Designing a minibinder against a Bacteriovoracales sigma-70 protein

The target is a Bacteriovoracales sequence annotated as sigma-70, region 4, and may represent one domain of a larger protein. The site lies mainly on its N-terminal helices, where hydrophobic side chains mix with polar and charged ones.

Target sequence: MNIEDIKQRITGFSNELYPFAHALIPEELQAQQLVIDGISFLFADKDCKTRLFDLLEVTEHEFVNKEFFDLKKVSIKVIYALAKKRFTQLESGLDINQFGVFYRLGLSARAALFLKYKFGFDADEVSEILSLSRIEVMTLTHESRSHMVDFIRPVQEGLQQ

Starting binder: MDDDEERWRELKRELAEIWREYARKIDEKKEEAYEEFKASGDPKKLPKFKKRLLKILEEGAKDFEDLLDEVIDLLLRFFLR

Structure prediction before any mutation:
Amino acid sequence: MNIEDIKQRITGFSNELYPFAHALIPEELQAQQLVIDGISFLFADKDCKTRLFDLLEVTEHEFVNKEFFDLKKVSIKVIYALAKKRFTQLESGLDINQFGVFYRLGLSARAALFLKYKFGFDADEVSEILSLSRIEVMTLTHESRSHMVDFIRPVQEGLQQ
Amino acid sequence: MDDDEERWRELKRELAEIWREYARKIDEKKEEAYEEFKASGDPKKLPKFKKRLLKILEEGAKDFEDLLDEVIDLLLRFFLR
Repeated sequence: MNIEDIKQRITGFSNELYPFAHALIPEELQAQQLVIDGISFLFADKDCKTRLFDLLEVTEHEFVNKEFFDLKKVSIKVIYALAKKRFTQLESGLDINQFGVFYRLGLSARAALFLKYKFGFDADEVSEILSLSRIEVMTLTHESRSHMVDFIRPVQEGLQQ
Repeated sequence: MDDDEERWRELKRELAEIWREYARKIDEKKEEAYEEFKASGDPKKLPKFKKRLLKILEEGAKDFEDLLDEVIDLLLRFFLR
């Protein structure tokens, strides 16, 4: 890969991260800032930075795809951790219940549902990303599912929010 | 190294400035729409005001894609040095 190829891959999955960030904090500027912070971490963290630069001159597409998938998971973990930290500061200025039934769920439940039904992660992956037990993940997704049928349905083609 | 830490700090300042300018532009458009609606004093204009806010947010979503491109370019240029 060259630098432009790396840019295109990071830009591609950065656009996929915004809907996740918005599911955690439904304020456009805050969600956008979370995405920027999640991507910036990949360049600040020594391990992530090394993995990025080791991809230069790599030609095997399967290995490249695996590495970017792992880096995307790191950004997702960072976004979730920052959202948890910032959410308590934002609650007094944001009536989150006005954004629909999905947002009446707790932040961890919203994250678990999104990771499972929008990103397609399995329970082990969701457990790792959210630092929750597998039982907690399954409980959150099962109980929340009964209240959130409209959110769980697949997103229509060409629309990301 | 210490040089990398200092360069990273400088890069973070540049990223923060880019973000603040972007966010300020969006907030400025929202404030202008709000002041126009408030100055009208006409509650019947609430639907028009809401449509204007939605347009600002839709344009903001496109502007964010451009912001991401600029941010990622900046981060990659940092690693070319």

The 81-residue binder meets this surface with two helices. From the first, Trp19 lies against the target's Leu29, Gln32, Gln33 and Ile36. The second runs from the target's Glu28 past Ile36 to Lys7 and Phe43. All structures and binding outcomes described here are computed, not measured.

1. The first step combines L57R and F64D on the binder's second helix, where Leu57 touches the target's Glu28 and Phe64 covers its Gln32, Val35 and Ile36. Predicted binding is reduced, and the starting design stays. Arg57 keeps the Glu28 contact and hydrogen-bonds to the target's Tyr18, but Asp64 reaches only Gln32. Replacing a ring with a small carboxylate beside hydrophobic residues probably costs more than the arginine offers.

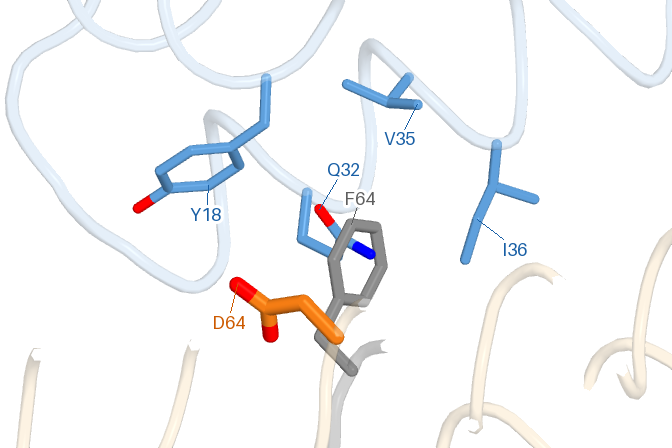
The F64D change near target Tyr18, Gln32, Val35 and Ile36, with the old side chain gray, the new one orange and target residues blue. Dashes in these pictures mark polar contacts in a single prediction; only those that persist from model to model count as bonds in the text.

2. F64Y alters the same ring, while F79L replaces one that rests against the target's Phe43, Lys49 and Phe53. The design scores far above the start, and both changes are carried forward. Leu79 keeps those neighbors and adds the target's Leu52, whereas Tyr64 touches only Gln32 in this model. Branched leucine may fit the hydrophobic patch better than a flat ring, though the credit cannot be divided.

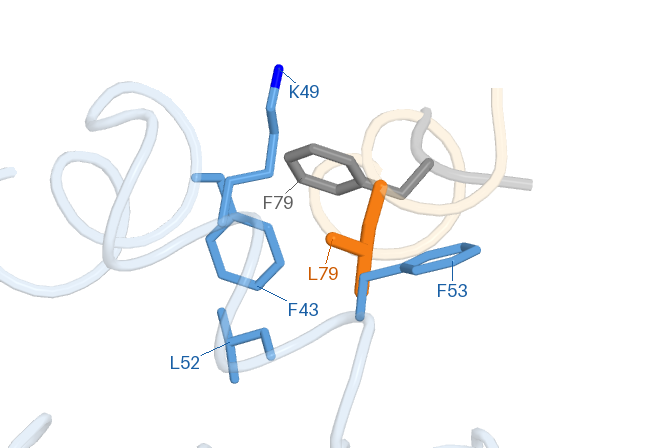
The F79L change with target Phe43, Lys49, Leu52 and Phe53.

3. Next come K30R and R81G. The binder's Lys30, on the first helix, only grazes the target's Glu27, and its terminal Arg81 has no lasting partner. Predicted affinity increases, making this the best design so far. Arg30 forms a salt bridge with Glu27, while Gly81 also stays clear of the target. Arginine's reach and broad charged tip offer a plausible explanation, although an effect from the terminus cannot be excluded.

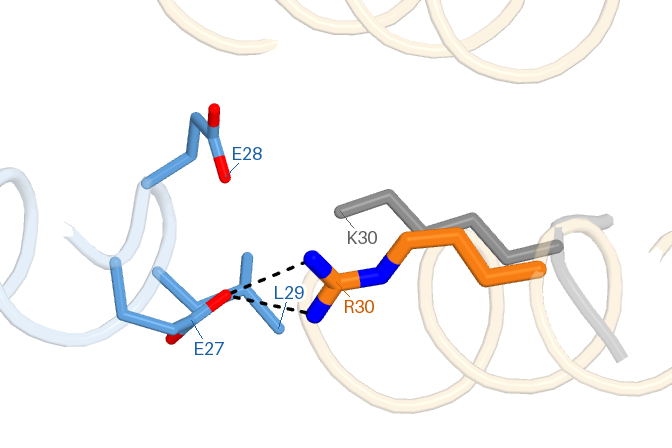
The K30R change with target Glu27, Glu28 and Leu29.

4. Y22H replaces a first-helix tyrosine that touches the target's Leu29 and Gln32 and hydrogen-bonds to the latter; L57K replaces the leucine beside its Glu28. The pair ranks higher and is kept. His22 preserves the hydrogen bond with a smaller ring, and the binder's Ala23 now meets Leu29. Lys57 still lies along Glu28 and adds a salt bridge to it, so charge complementarity is a likely contributor.

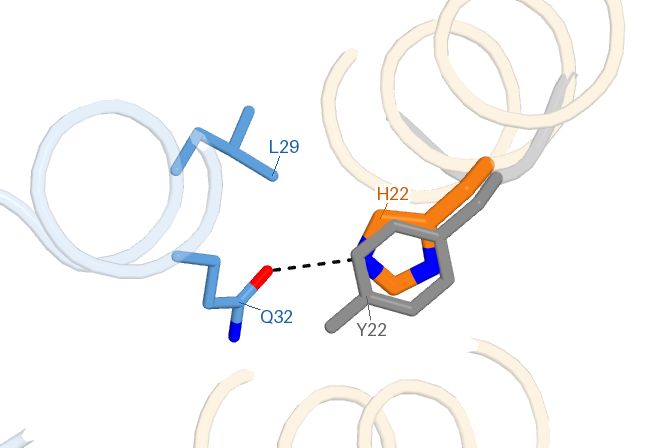
The Y22H change with target Leu29 and Gln32.

5. In the best design so far, Tyr64 contacts the target's Gln32 and Ile36, and Leu76 sits among its Ile3, Lys7 and Phe43. Y64N with L76M is predicted to be very damaging. The binder can no longer be placed reliably, so there are no new contacts to interpret. Asparagine lacks the ring's surface and methionine is more flexible than leucine, and either could matter.

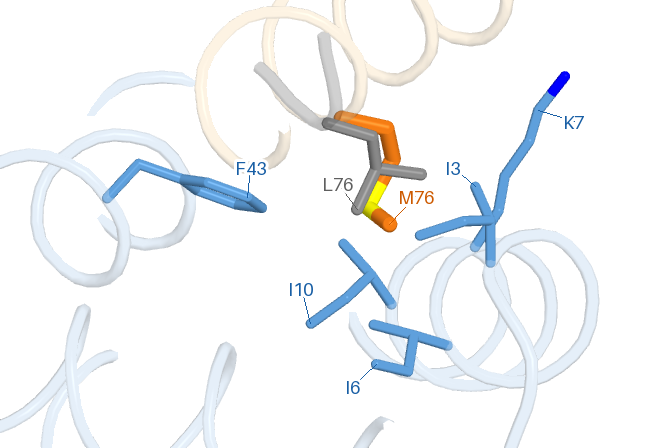
The L76M change with target Ile3, Ile6, Lys7, Ile10 and Phe43.

6. H22N and R30S both alter the first helix, where His22 hydrogen-bonds to the target's Gln32 and Arg30 now pairs with both Glu27 and Glu28. The design scores far below the best so far, and its position on the target is uncertain. Serine is too short to replace arginine and carries no charge, while asparagine, a weak helix former, may not reproduce histidine's hydrogen bond.

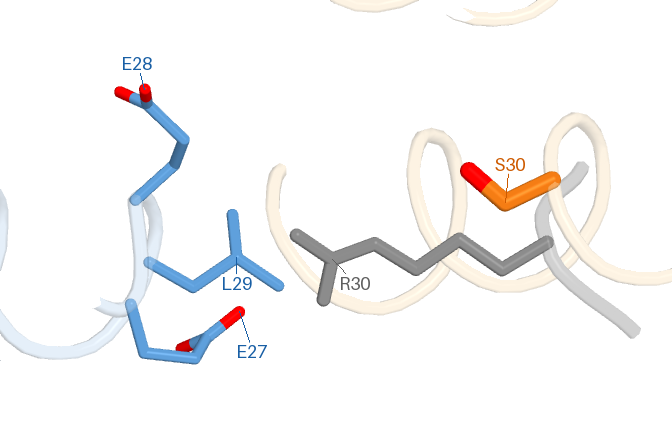
The R30S change with target Glu27, Glu28 and Leu29.

7. I26T changes a binder residue lying against the target's Leu29, and K57A shortens the lysine paired with its Glu28. Predicted affinity decreases sharply. Thr26 still meets Leu29, but Ala57 scarcely reaches Glu28. The missing salt bridge probably contributes, as may putting a hydroxyl next to a leucine.

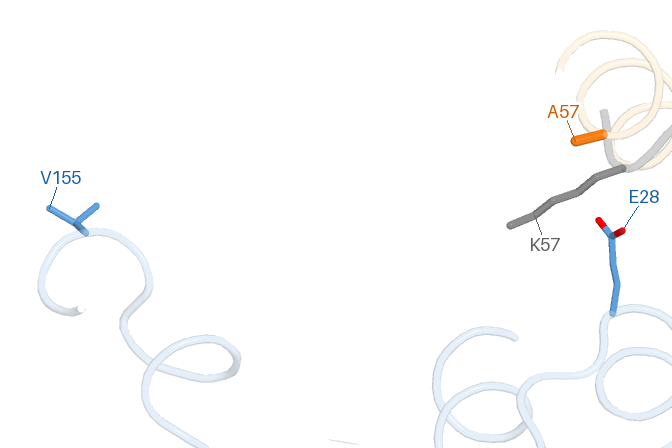
The K57A change with target Glu28 and Val155.

8. This step pairs Y64T, at the ring over the target's Gln32 and Ile36, with L68N, a helical turn away against its Ser14. The result ranks much lower. Thr64 touches only Gln32, and Asn68 leaves Ser14 to hydrogen-bond with Gln32. The binder's His22 loses its own bond to that glutamine, and Trp8 and Trp19 lose contact with the target's Phe43 and Leu29, respectively. The new polar interaction seems poor compensation for the lost packing.

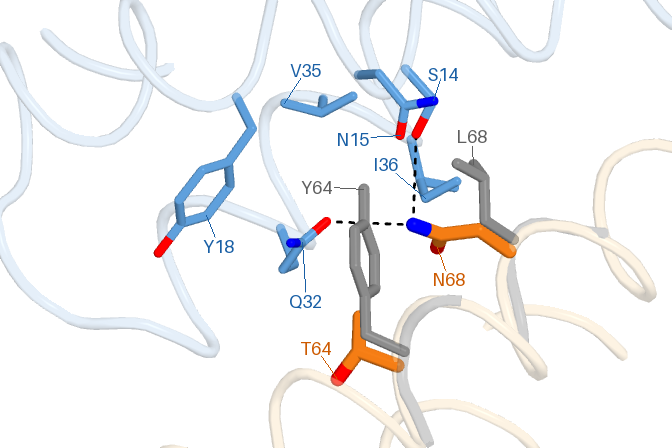
The Y64T and L68N changes with target Ser14, Asn15, Tyr18, Gln32, Val35 and Ile36.

9. Y64H again changes the ring beside the target's Gln32 and Ile36, and L76D replaces the leucine touching its Ile3, Lys7 and Phe43. Predicted binding is greatly reduced, and no dependable model of the complex emerges. Although Lys7 is nearby, the surroundings of position 76 are largely hydrophobic and would probably suit a carboxylate poorly. The histidine's share is unknown.

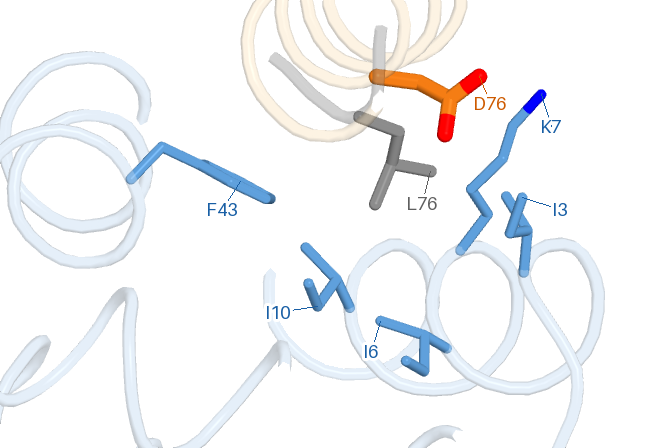
The L76D change with target Ile3, Ile6, Lys7, Ile10 and Phe43.

10. V71E changes a binder valine that just brushes the target's Ile36, and L76H again replaces the leucine by Ile3, Lys7 and Phe43. This design falls far down the ranking, with no clear binding arrangement. Both changes bring polar groups toward greasy surface, where shedding water is likely to be costly.

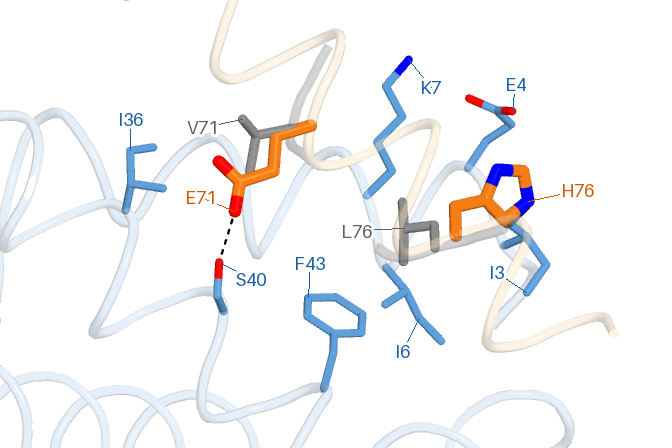
The L76H and V71E changes with target Ile3, Ile6, Lys7, Ile36, Ser40 and Phe43.

11. Y64A and F78D replace two aromatic residues of the second helix: Tyr64, by the target's Gln32 and Ile36, and Phe78, by its Phe43 and Lys49. Predicted affinity drops steeply, and the binder's placement is unresolved. Asp78 could in principle pair with Lys49, but any such benefit seems outweighed by removing both rings.

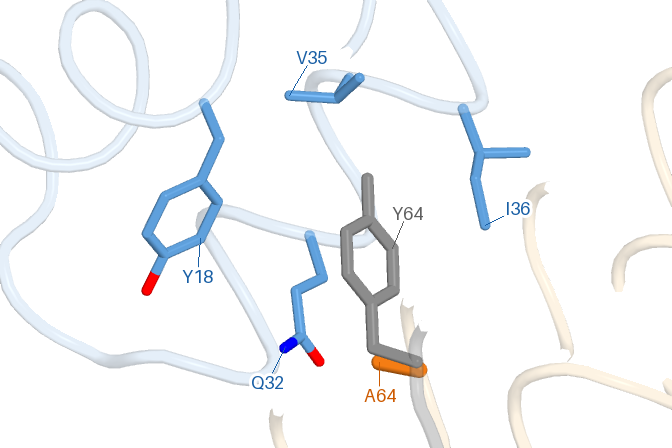
The Y64A change with target Tyr18, Gln32, Val35 and Ile36.

12. R30K and L79F restore two starting residues. Arg30 bridges the target's Glu27 and Glu28, and Leu79 contacts its Phe43, Lys49, Leu52 and Phe53. The design scores below the best so far. Lys30 pairs only with Glu27, and Phe79 misses Leu52 and Phe53, though the binder's Leu80 picks up the latter. A salt bridge from the binder's Asp4 to Lys49 also disappears. This agrees with steps 2 and 3 in suggesting that arginine and leucine fit better, without separating their effects.

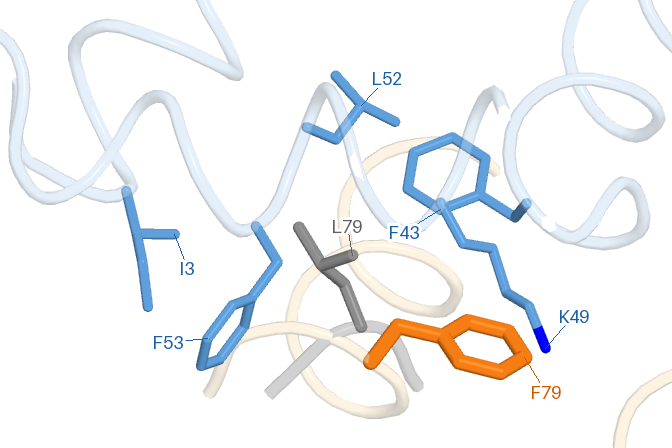
The L79F change with target Ile3, Phe43, Lys49, Leu52 and Phe53.

13. K57E reverses the charge facing the target's Glu28, and L67M changes a leucine resting on its Ile36. Together they are predicted to be damaging. Met67 keeps the Ile36 contact, though the binder's Tyr64 loses it. Glu57 now sits close to Glu28, so repulsion in place of a salt bridge is the simplest reading.

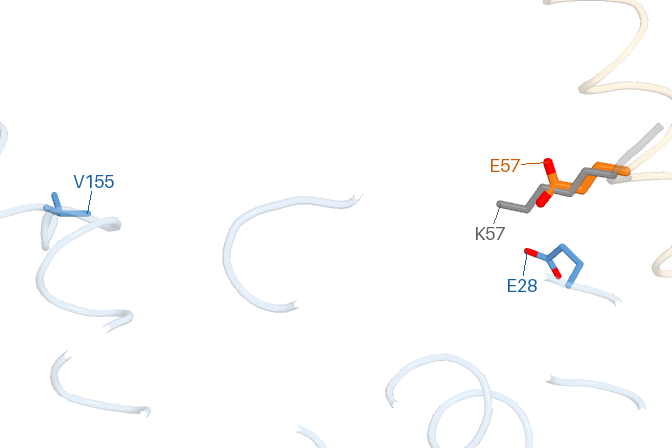
The K57E change with target Glu28 and Val155.

14. L76F and L79I swap one hydrophobic shape for another. Leu76 touches the target's Ile3, Lys7 and Phe43, and Leu79 its Phe43, Lys49, Leu52 and Phe53. Predicted binding is reduced. Phe76 gains Ile6 and Ile10 but leaves Ile3, and Ile79 misses Leu52. Elsewhere, the binder's Asp69 loses its salt bridge to Lys7 and Phe78 parts from Phe43. Shape appears to matter here as well as hydrophobicity.

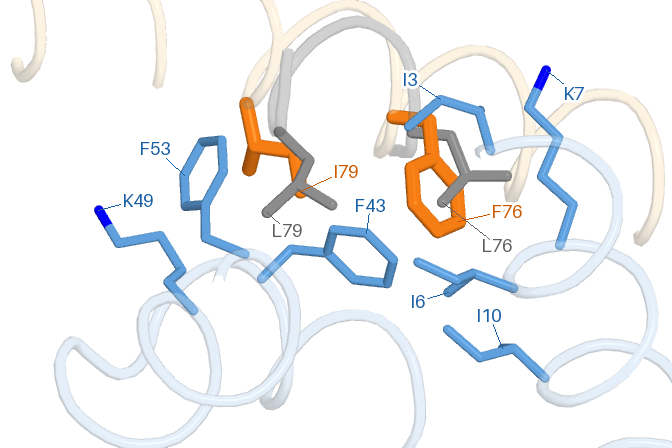
The L76F and L79I changes with target Ile3, Ile6, Lys7, Ile10, Phe43, Lys49 and Phe53.

15. A23L enlarges a binder alanine facing the target's Leu29, and D73L replaces an aspartate paired with its Lys7. The design ranks far lower. Both leucines touch the same partners, but the salt bridge from position 73 is gone. Some packing appears along the second helix, while the first loses contacts from Ile26 to Leu29, Trp8 to Phe43 and Asp4 to Lys49. Extra bulk at position 23 may displace that helix, compounding the lost charge pair.

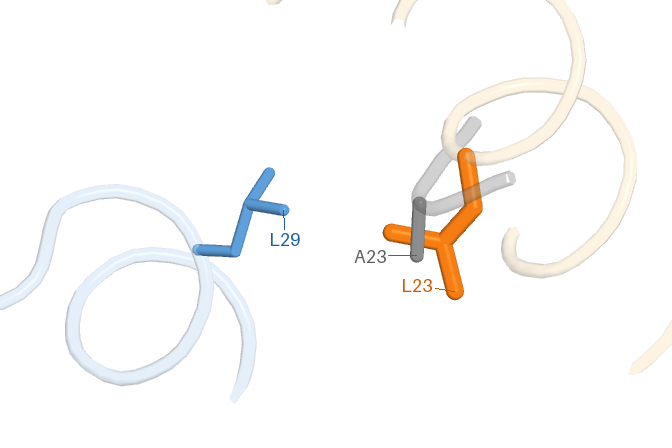
The A23L change with target Leu29.

The best design overall is the one from step 4, carrying Y22H, K30R, L57K, F64Y, F79L and R81G. It ranks far above the start, and its interface is predicted with confidence.

Final binder: MDDDEERWRELKRELAEIWREHARKIDEKREEAYEEFKASGDPKKLPKFKKRLLKIKEEGAKDYEDLLDEVIDLLLRFLLG

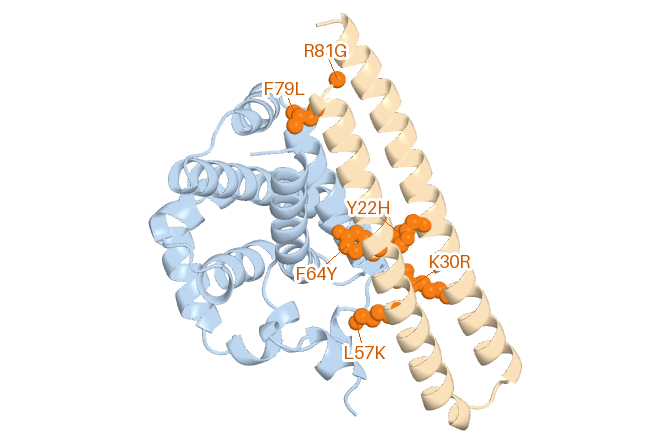
The final complex, with the target pale blue, the binder pale orange and side chains that differ from the start as orange spheres.

What the predictions favor for this target is close hydrophobic packing flanked by complementary charges. Because changes came in pairs, the preferences at single positions remain inferences. Around the target's Ile3, Phe43, Leu52 and Phe53, the favored binder has leucines at 76 and 79, supported by Trp8 and Phe78. Across the target's Leu29, Gln32 and Ile36, it has Trp19, a small Ala23, Ile26, Leu67 and a large aromatic residue at 64, with His22 hydrogen-bonding to Gln32 and Leu68 resting by Ser14. The target's Glu27 and Glu28 call for long, positive side chains, here Arg30 and Lys57, while its Lys7 is matched by the binder's Asp69 and Asp73.

The predictions argue against small or acidic residues at binder positions 57 and 64, polar groups at the hydrophobic contacts, extra bulk at 23 or 76, and trading a salt bridge for more hydrophobic surface.